The target is precorrin-2 dehydrogenase from Megasphaera.

Target sequence: MYPINLILDDKECLILGGGAVAAQKAKGLLDAGAVITVLSPSLCPSLQELADQGDITWLKKLYEDGDESPFYLIICASGDNEANSACAAAALSQHKLVNVCDAPSESNWTTPSVVRRGDILCSVSSNGKSPAFTRWLRHHLEQEITPAWSQWLDRLAVIRAEVRSQIPSSKDRQAFWRSSLTDELMEQALGGQMEEAEQVLWQKLAFWLIGKGGPHAS

Starting minibinder sequence: VPVPNYTEEELRERRRQHRQKRRDHYDANGTLTAADIQRLMDEFDALGVGEQVRNERLRRQYDW

The predicted pose of the binder on its target:
Amino acid sequence: MYPINLILDDKECLILGGGAVAAQKAKGLLDAGAVITVLSPSLCPSLQELADQGDITWLKKLYEDGDESPFYLIICASGDNEANSACAAAALSQHKLVNVCDAPSESNWTTPSVVRRGDILCSVSSNGKSPAFTRWLRHHLEQEITPAWSQWLDRLAVIRAEVRSQIPSSKDRQAFWRSSLTDELMEQALGGQMEEAEQVLWQKLAFWLIGKGGPHAS
Amino acid sequence: VPVPNYTEEELRERRRQHRQKRRDHYDANGTLTAADIQRLMDEFDALGVGEQVRNERLRRQYDW
Repeated sequence: MYPINLILDDKECLILGGGAVAAQKAKGLLDAGAVITVLSPSLCPSLQELADQGDITWLKKLYEDGDESPFYLIICASGDNEANSACAAAALSQHKLVNVCDAPSESNWTTPSVVRRGDILCSVSSNGKSPAFTRWLRHHLEQEITPAWSQWLDRLAVIRAEVRSQIPSSKDRQAFWRSSLTDELMEQALGGQMEEAEQVLWQKLAFWLIGKGGPHAS
Repeated sequence: VPVPNYTEEELRERRRQHRQKRRDHYDANGTLTAADIQRLMDEFDALGVGEQVRNERLRRQYDW
């Protein structure tokens, strides 16, 4: 398996099927910023609501050959195995990204087990050697990476915006972060002293800016 | 081809217009064919909305 972060912003994605599995996949693709079309004769209530709000496009029909051709990524999540297999085969021949739910032999990508905390994403896999071990490891990482980690990341993003505004050199910004975001500061922030750690980091930035010479410091 | 520099409001409006065009086509014709979707996607892609957002995402990963 080769690990990637797939960038789906405004990419056209097809979901074949309108049930609960399709709804779960639609939520994941919406969170990734994809443009979603659902092709199904009927929709479950949550997908109907998304269609009514204009968040997805609903094509009320059965699959026909060629329906997949405009899409970048396709998820086959219908109860019709023949339609799923026909759609997947056609999409694979066109070099598209295809996942057939519960059919890895017809798919060219899969989703790993993940720990998600806001924008923090950790993927966990063991190449199928032990699903039980992978589940245990995911749970272990979920306990280690608490919601506080995401809150601290959000505070760091605010400081980063100011660092980019005040320090024009990318090399100098890198030096600032490497000298300032220490193990001690991380332990303080994640150990229940997040506001204090943030103040320390702001003070380090202020000190850095005062200590930097003018143009001669480059 | 130059990548545009839309504001957040301009991105939202262009995305809204794209969804509205799909709805308007469906309401007028009672269907959306694969060819209709391809045409509407090509028109949207030509605006450069997705290209800008994807480029900004990639840039953020490499810049300190």

All structures and effects described here are computed predictions, not measurements.

Round 1. Y26, in the binder's first helix, only grazes the target's K60. True or false: would Y26Q boost predicted affinity?

Result: False; predicted affinity falls sharply, and the starting design stays. The variant cannot be placed on the target with confidence. So light a contact does not explain the loss, though the aromatic ring may help support the binder's own fold.

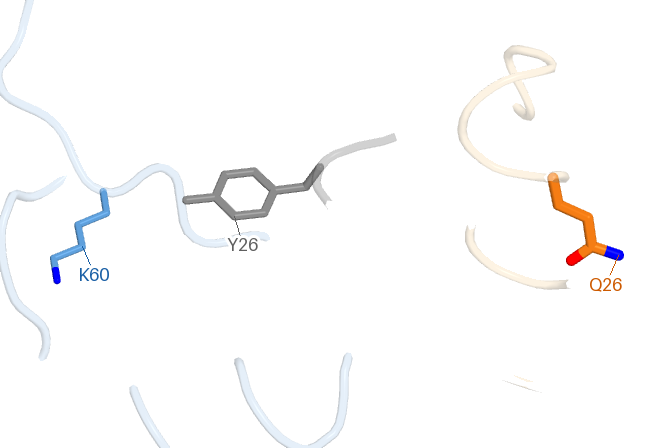
Y26Q beside target K60, overlaid on the earlier design's pose, with the old side chain gray, the new one orange and target residues blue. Only one of the repeated predictions is pictured each time, with dashes for its possible hydrogen bonds; the text follows the consensus of the predictions, so the two can differ.

Round 2. In the binder's second helix, A34 rests on target P70, and M41 on target E12 and P70. In its third helix, R54 lies against target I7 and the like-charged K11 and hydrogen-bonds to the D9 backbone. Do A34N, M41H and R54D together strengthen the binder's hold?

Result: No, predicted binding stays roughly where it was, and the mutations are not kept. N34 adds a hydrogen bond to the target's G66 backbone, H41 keeps only E12, and D54 just brushes I7. Gains and losses may cancel.

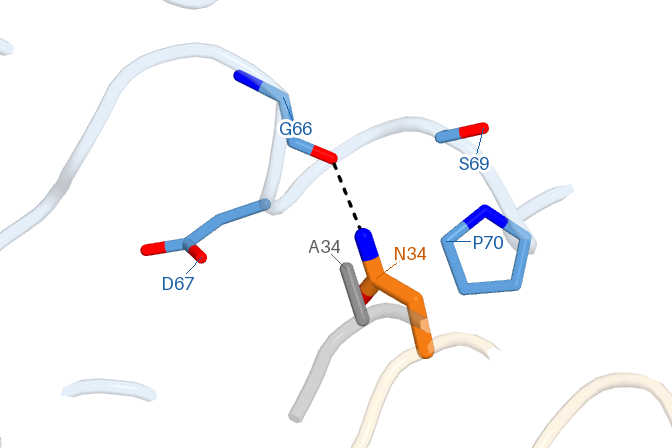
A34N with target G66, D67, S69 and P70.

Round 3. R22, in the binder's first helix, forms a salt bridge with target E12 and a hydrogen bond with T37. Which binds more tightly, the R22S variant or the best design so far?

Result: The best design so far, according to the prediction. Serine loses both interactions and barely reaches target T57. A short, neutral side chain probably leaves the acidic E12 short of a partner.

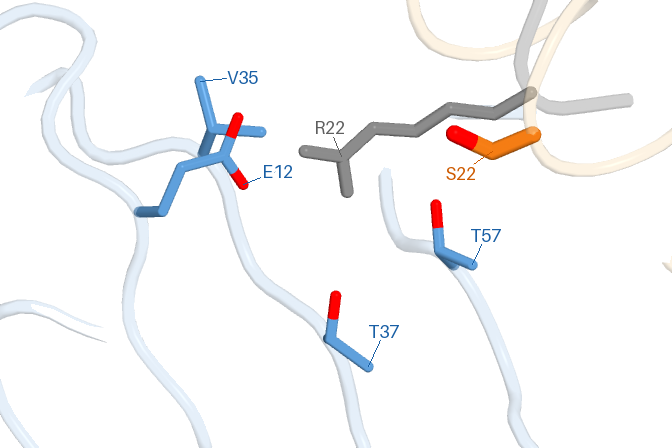
R22S with target E12, V35, T37 and T57.

Round 4. The binder's first-helix R15 forms a salt bridge with target D10, its loop residue L32 touches target L59, and the backbone of its third-helix R60 hydrogen-bonds to target R160. Do R15V, L32I and R60N give better affinity than the best design so far has?

Result: No, predicted affinity is poorer. V15 hardly touches target D10, I32 contacts target T57 as well as L59, and N60 keeps the backbone bond. Binder H18, R19 and R22 also lose hydrogen bonds. The missing salt bridge is a plausible cause, but no mutation is isolated here.

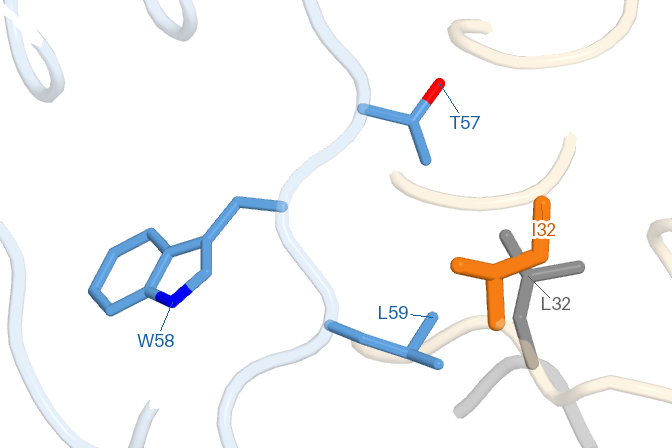
L32I with target T57, W58 and L59.

Round 5. How does R15K alone, at the binder arginine that pairs with target D10, change affinity?

Result: It is predicted to lower it. Lysine still forms the salt bridge, so charge alone seems insufficient. Arginine's longer reach and broad guanidinium group may position the binder better. Elsewhere, binder R54 loses its contacts with target I7, D9 and K11.

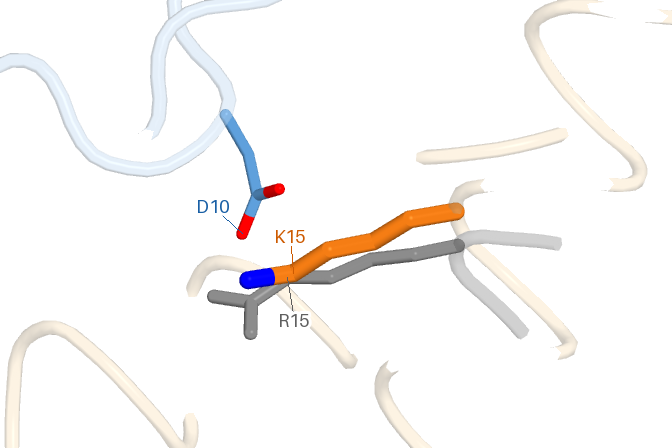
R15K with target D10.

Round 6. H18, in the binder's first helix, hydrogen-bonds to target E12. How does H18K change binding?

Result: It erodes predicted binding. K18 forms salt bridges with target D10 and E12, but binder R15 loses its own bridge to D10, and binder R22 its bond to target T37. The lysine may compete with its neighbours for acidic partners.

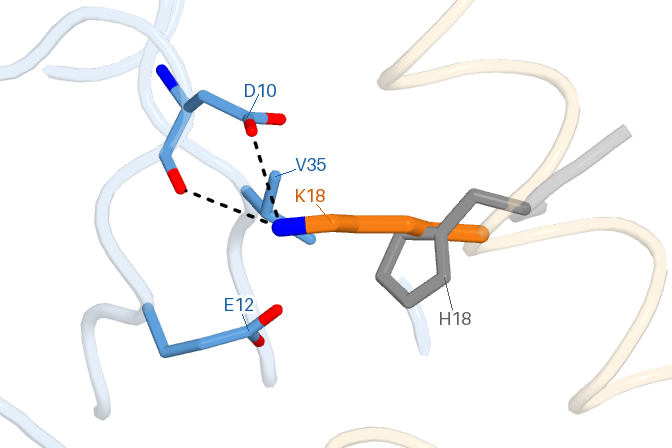
H18K with target D10, E12 and V35.

Round 7. Along the binder's second helix, I37 sits against target P70 and F71, M41 against target E12 and P70, and F44 against target D10. True or false: would I37L, M41Q and F44Y boost affinity?

Result: False; computed affinity stays level, and the starting design remains the best so far. L37 keeps the same hydrophobic partners, Q41 loses target P70, and Y44 adds a hydrogen bond to target D10. That bond may gain little over the ones water already supplies.

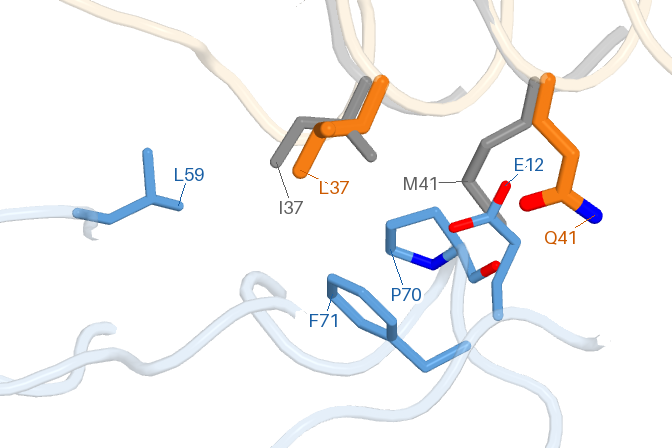
I37L and M41Q with target E12, L59, P70 and F71.

Round 8. The binder's small A34 lies against P70 in a target loop. Does A34Y strengthen the binder's hold?

Result: No, modelled binding gets weaker. Tyrosine touches target G66, D67 and P70 and hydrogen-bonds to the G66 and S69 backbones. However, binder H18 and R22 lose their hydrogen bonds to target E12 and T37, suggesting that the bulky ring shifts the binder's seating.

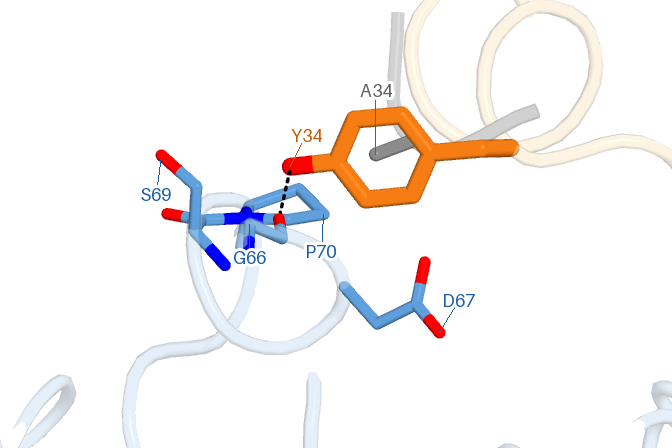
A34Y with target G66, D67, S69 and P70.

Round 9. R57, in the binder's third helix, leans on target I7 and forms a salt bridge with D9. Which binds more tightly, the R57K variant or the best design so far?

Result: The R57K variant is predicted to, and it is carried forward. Lysine keeps both interactions and also packs against target D9, although the backbone of binder R60 loses its bond to target R160. The slimmer side chain may fit this loop more closely.

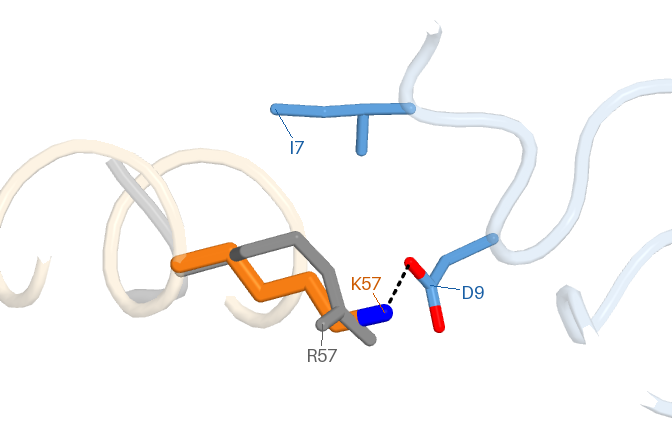
R57K with target I7 and D9.

Round 10. Binder R15 pairs with target D10, while binder A34 and Q38 both touch target P70. Do R15F, A34D and Q38F give better affinity than the best design so far has?

Result: No, predicted affinity is far poorer. F15 lies against target D9 and D10 but cannot form a salt bridge, while D34 and F38 still touch target P70. Losing the charge pair and placing an acid near target D67 could both hurt, but their effects cannot be separated.

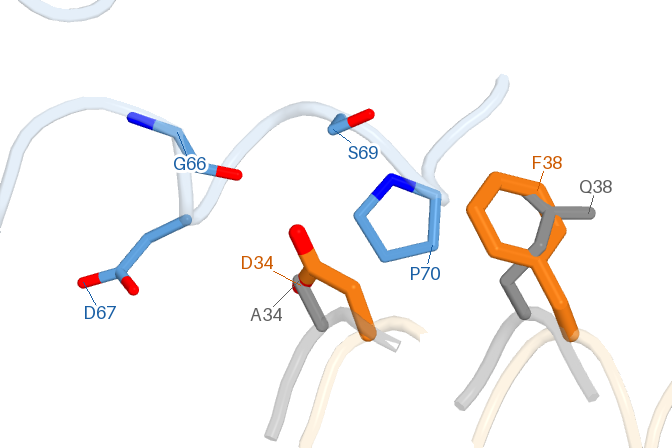
A34D and Q38F with target G66, D67, S69 and P70.

Round 11. Binder L32 contacts target L59, binder M41 contacts target E12, and binder K57 touches target I7 while pairing with D9. How do L32F, M41I and K57L change affinity?

Result: They are expected to lower it greatly, and no reliable bound arrangement emerges. Leucine cannot keep the salt bridge, and phenylalanine may crowd the target's strands, but there are no dependable contacts to confirm either idea.

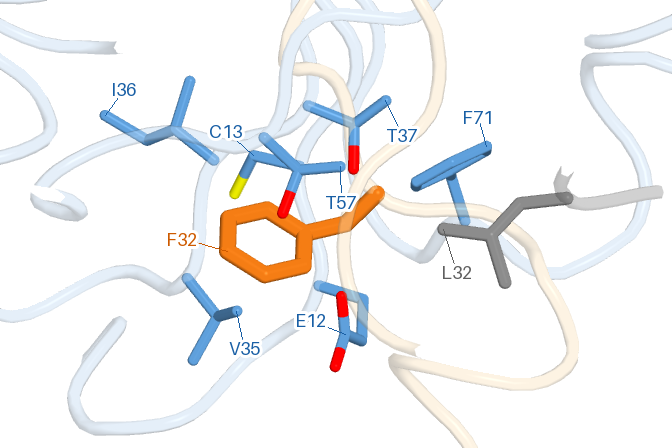
L32F overlaid on the earlier design's pose, with target residues including E12, V35, T37, T57 and F71.

Round 12. Binder M41 rests on target E12, the binder's third-helix E51 has no steady target contact, and binder K57 engages target I7 and D9. Briefly, how do M41S, E51Q and K57R change binding?

Result: They boost predicted binding, and this variant becomes the best design so far. S41 hydrogen-bonds to target E12, R57 keeps the bridge to target D9, and binder R60 regains its backbone bond to target R160. Since K57R undoes a favorable mutation, the gain probably involves M41S, E51Q or both. Serine offers the acid a hydroxyl, while glutamine removes a negative charge from a binder facing an acidic patch.

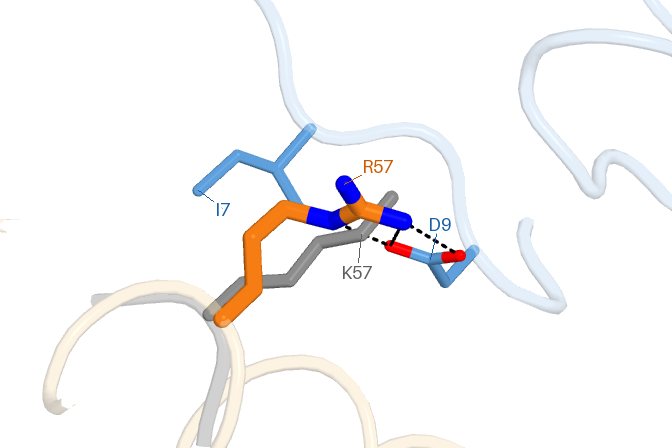
K57R with target I7 and D9.

Round 13. Binder Y26 now brushes target L59, binder S41 hydrogen-bonds to target E12, and W64, at the binder's tail, lies against Q174 and W177 in a target helix. True or false: would Y26T, S41K and W64D boost affinity?

Result: False; predicted affinity drops steeply, and the variant has no convincing placement on the target. The result echoes Y26Q, but removing the tryptophan's broad surface or introducing a long lysine could also contribute.

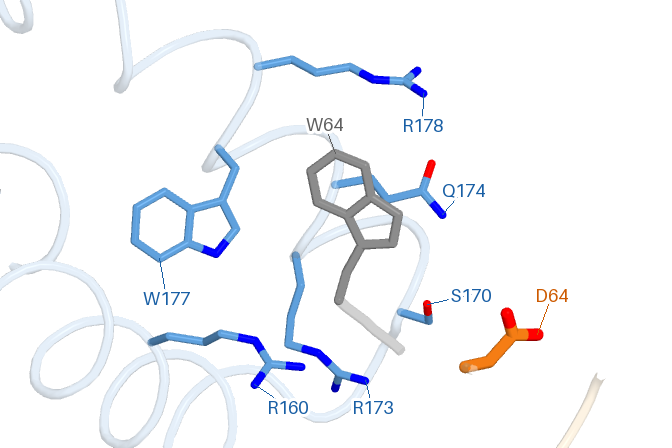
W64D overlaid on the earlier design's pose, with target residues including R173, Q174, W177 and R178.

Round 14. Binder A34 still sits on target P70. Does A34R strengthen the binder's hold?

Result: No, predicted binding weakens. Arginine hydrogen-bonds to the target's D65 backbone and touches G66 and P70, so the contacts do not explain the decline. As with tyrosine, a large side chain may be costly to accommodate here.

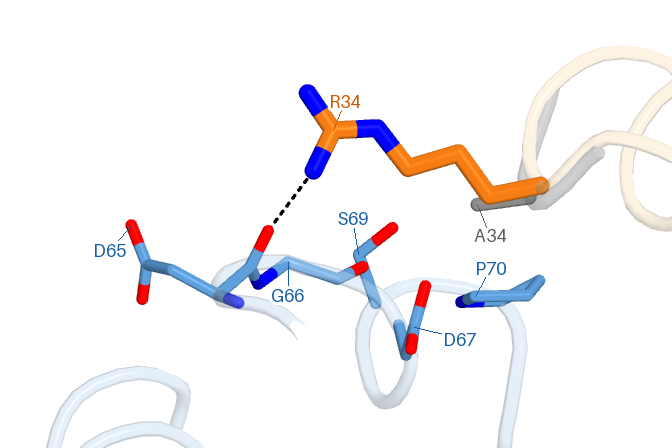
A34R with target D65, G66, D67, S69 and P70.

Round 15. Binder R22 forms a salt bridge with target E12 and now hydrogen-bonds to both T37 and T57. Which binds more tightly, the R22K variant or the best design so far?

Result: The prediction favors R22K, which is carried forward. Lysine keeps the salt bridge and gives up the threonine bonds, while binder H18 gains contact with target V35. Together with R22S, this suggests that the positive charge matters more than those hydrogen bonds.

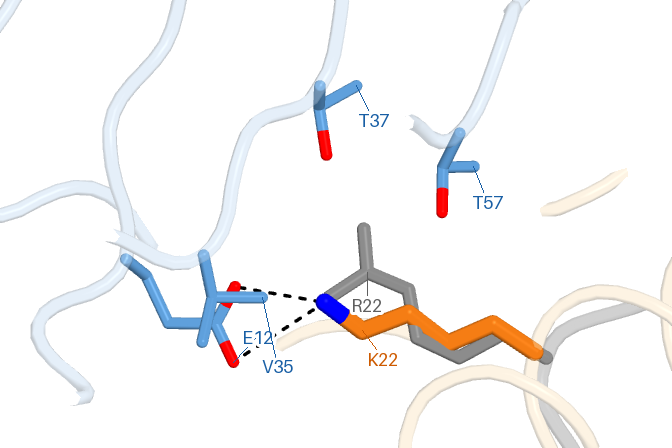
R22K with target E12, V35, T37 and T57.

Round 16. D63, in the binder's tail, forms salt bridges with target R164 and R173, and its backbone hydrogen-bonds to target R160. Does D63Y give better affinity than the best design so far has?

Result: No, computed affinity is about equal, and the aspartate stays. Tyrosine retains only the backbone bond. The salt bridges apparently add little, perhaps because water competes for these charges.

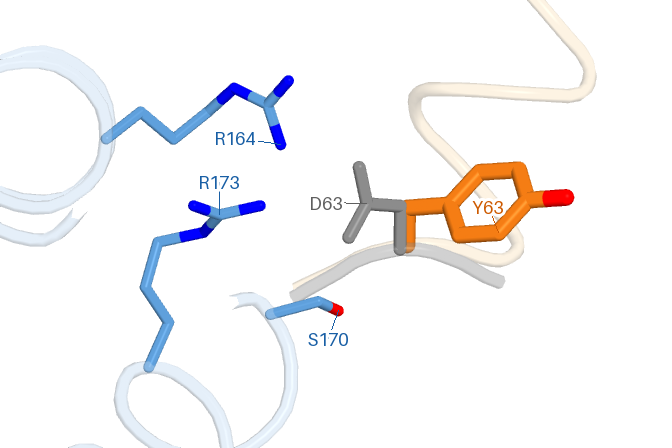
D63Y with target R164, S170 and R173.

Round 17. L58, in the binder's third helix, nestles against target I7. How does L58E change affinity?

Result: It is predicted to lower it. Glutamate makes no lasting contact with the target. The likely cost is the lost hydrophobic contact, since a carboxylate is a poor partner for isoleucine.

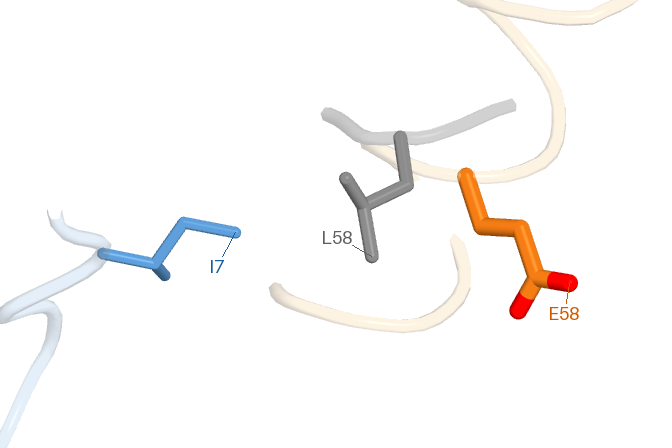
L58E with target I7.

The best design overall is the round 15 variant, which differs from the start by R22K, M41S and E51Q. It is predicted to bind far better than the starting design, and its interface is modelled with confidence.

Final sequence: VPVPNYTEEELRERRRQHRQKKRDHYDANGTLTAADIQRLSDEFDALGVGQQVRNERLRRQYDW

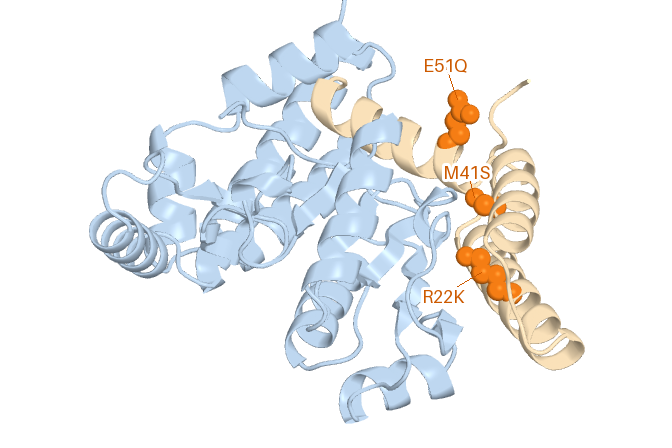
The whole final complex, with the target pale blue, the binder pale orange and the side chains that differ from the start as orange spheres.

The predictions favor a binder that meets the target's acidic D9, D10 and E12 with well-placed positive charges. On the binder, that means arginine at 15, lysine at 22, and lysine or arginine at 57, where lysine does better in the direct comparison although the final design has arginine. Histidine is preferred to lysine at 18. Serine at 41 and glutamine at 51 are favored together, with neither tested alone.

Around these charges, the favored designs keep nonpolar contacts: binder Y26 and L32 on target L59, binder A34 and I37 at the target's P70–F71 loop, and binder L58 on target I7. They also keep binder W64 on target W177, though its own contribution is untested, while the salt bridges of binder D63 appear dispensable.

The predictions argue against replacing the binder's Y26 with a smaller polar residue, removing the positive charge at 22, putting bulky side chains at 34, or placing an acid at 58. Extra contacts alone do not ensure better predicted binding, especially when they displace existing ones.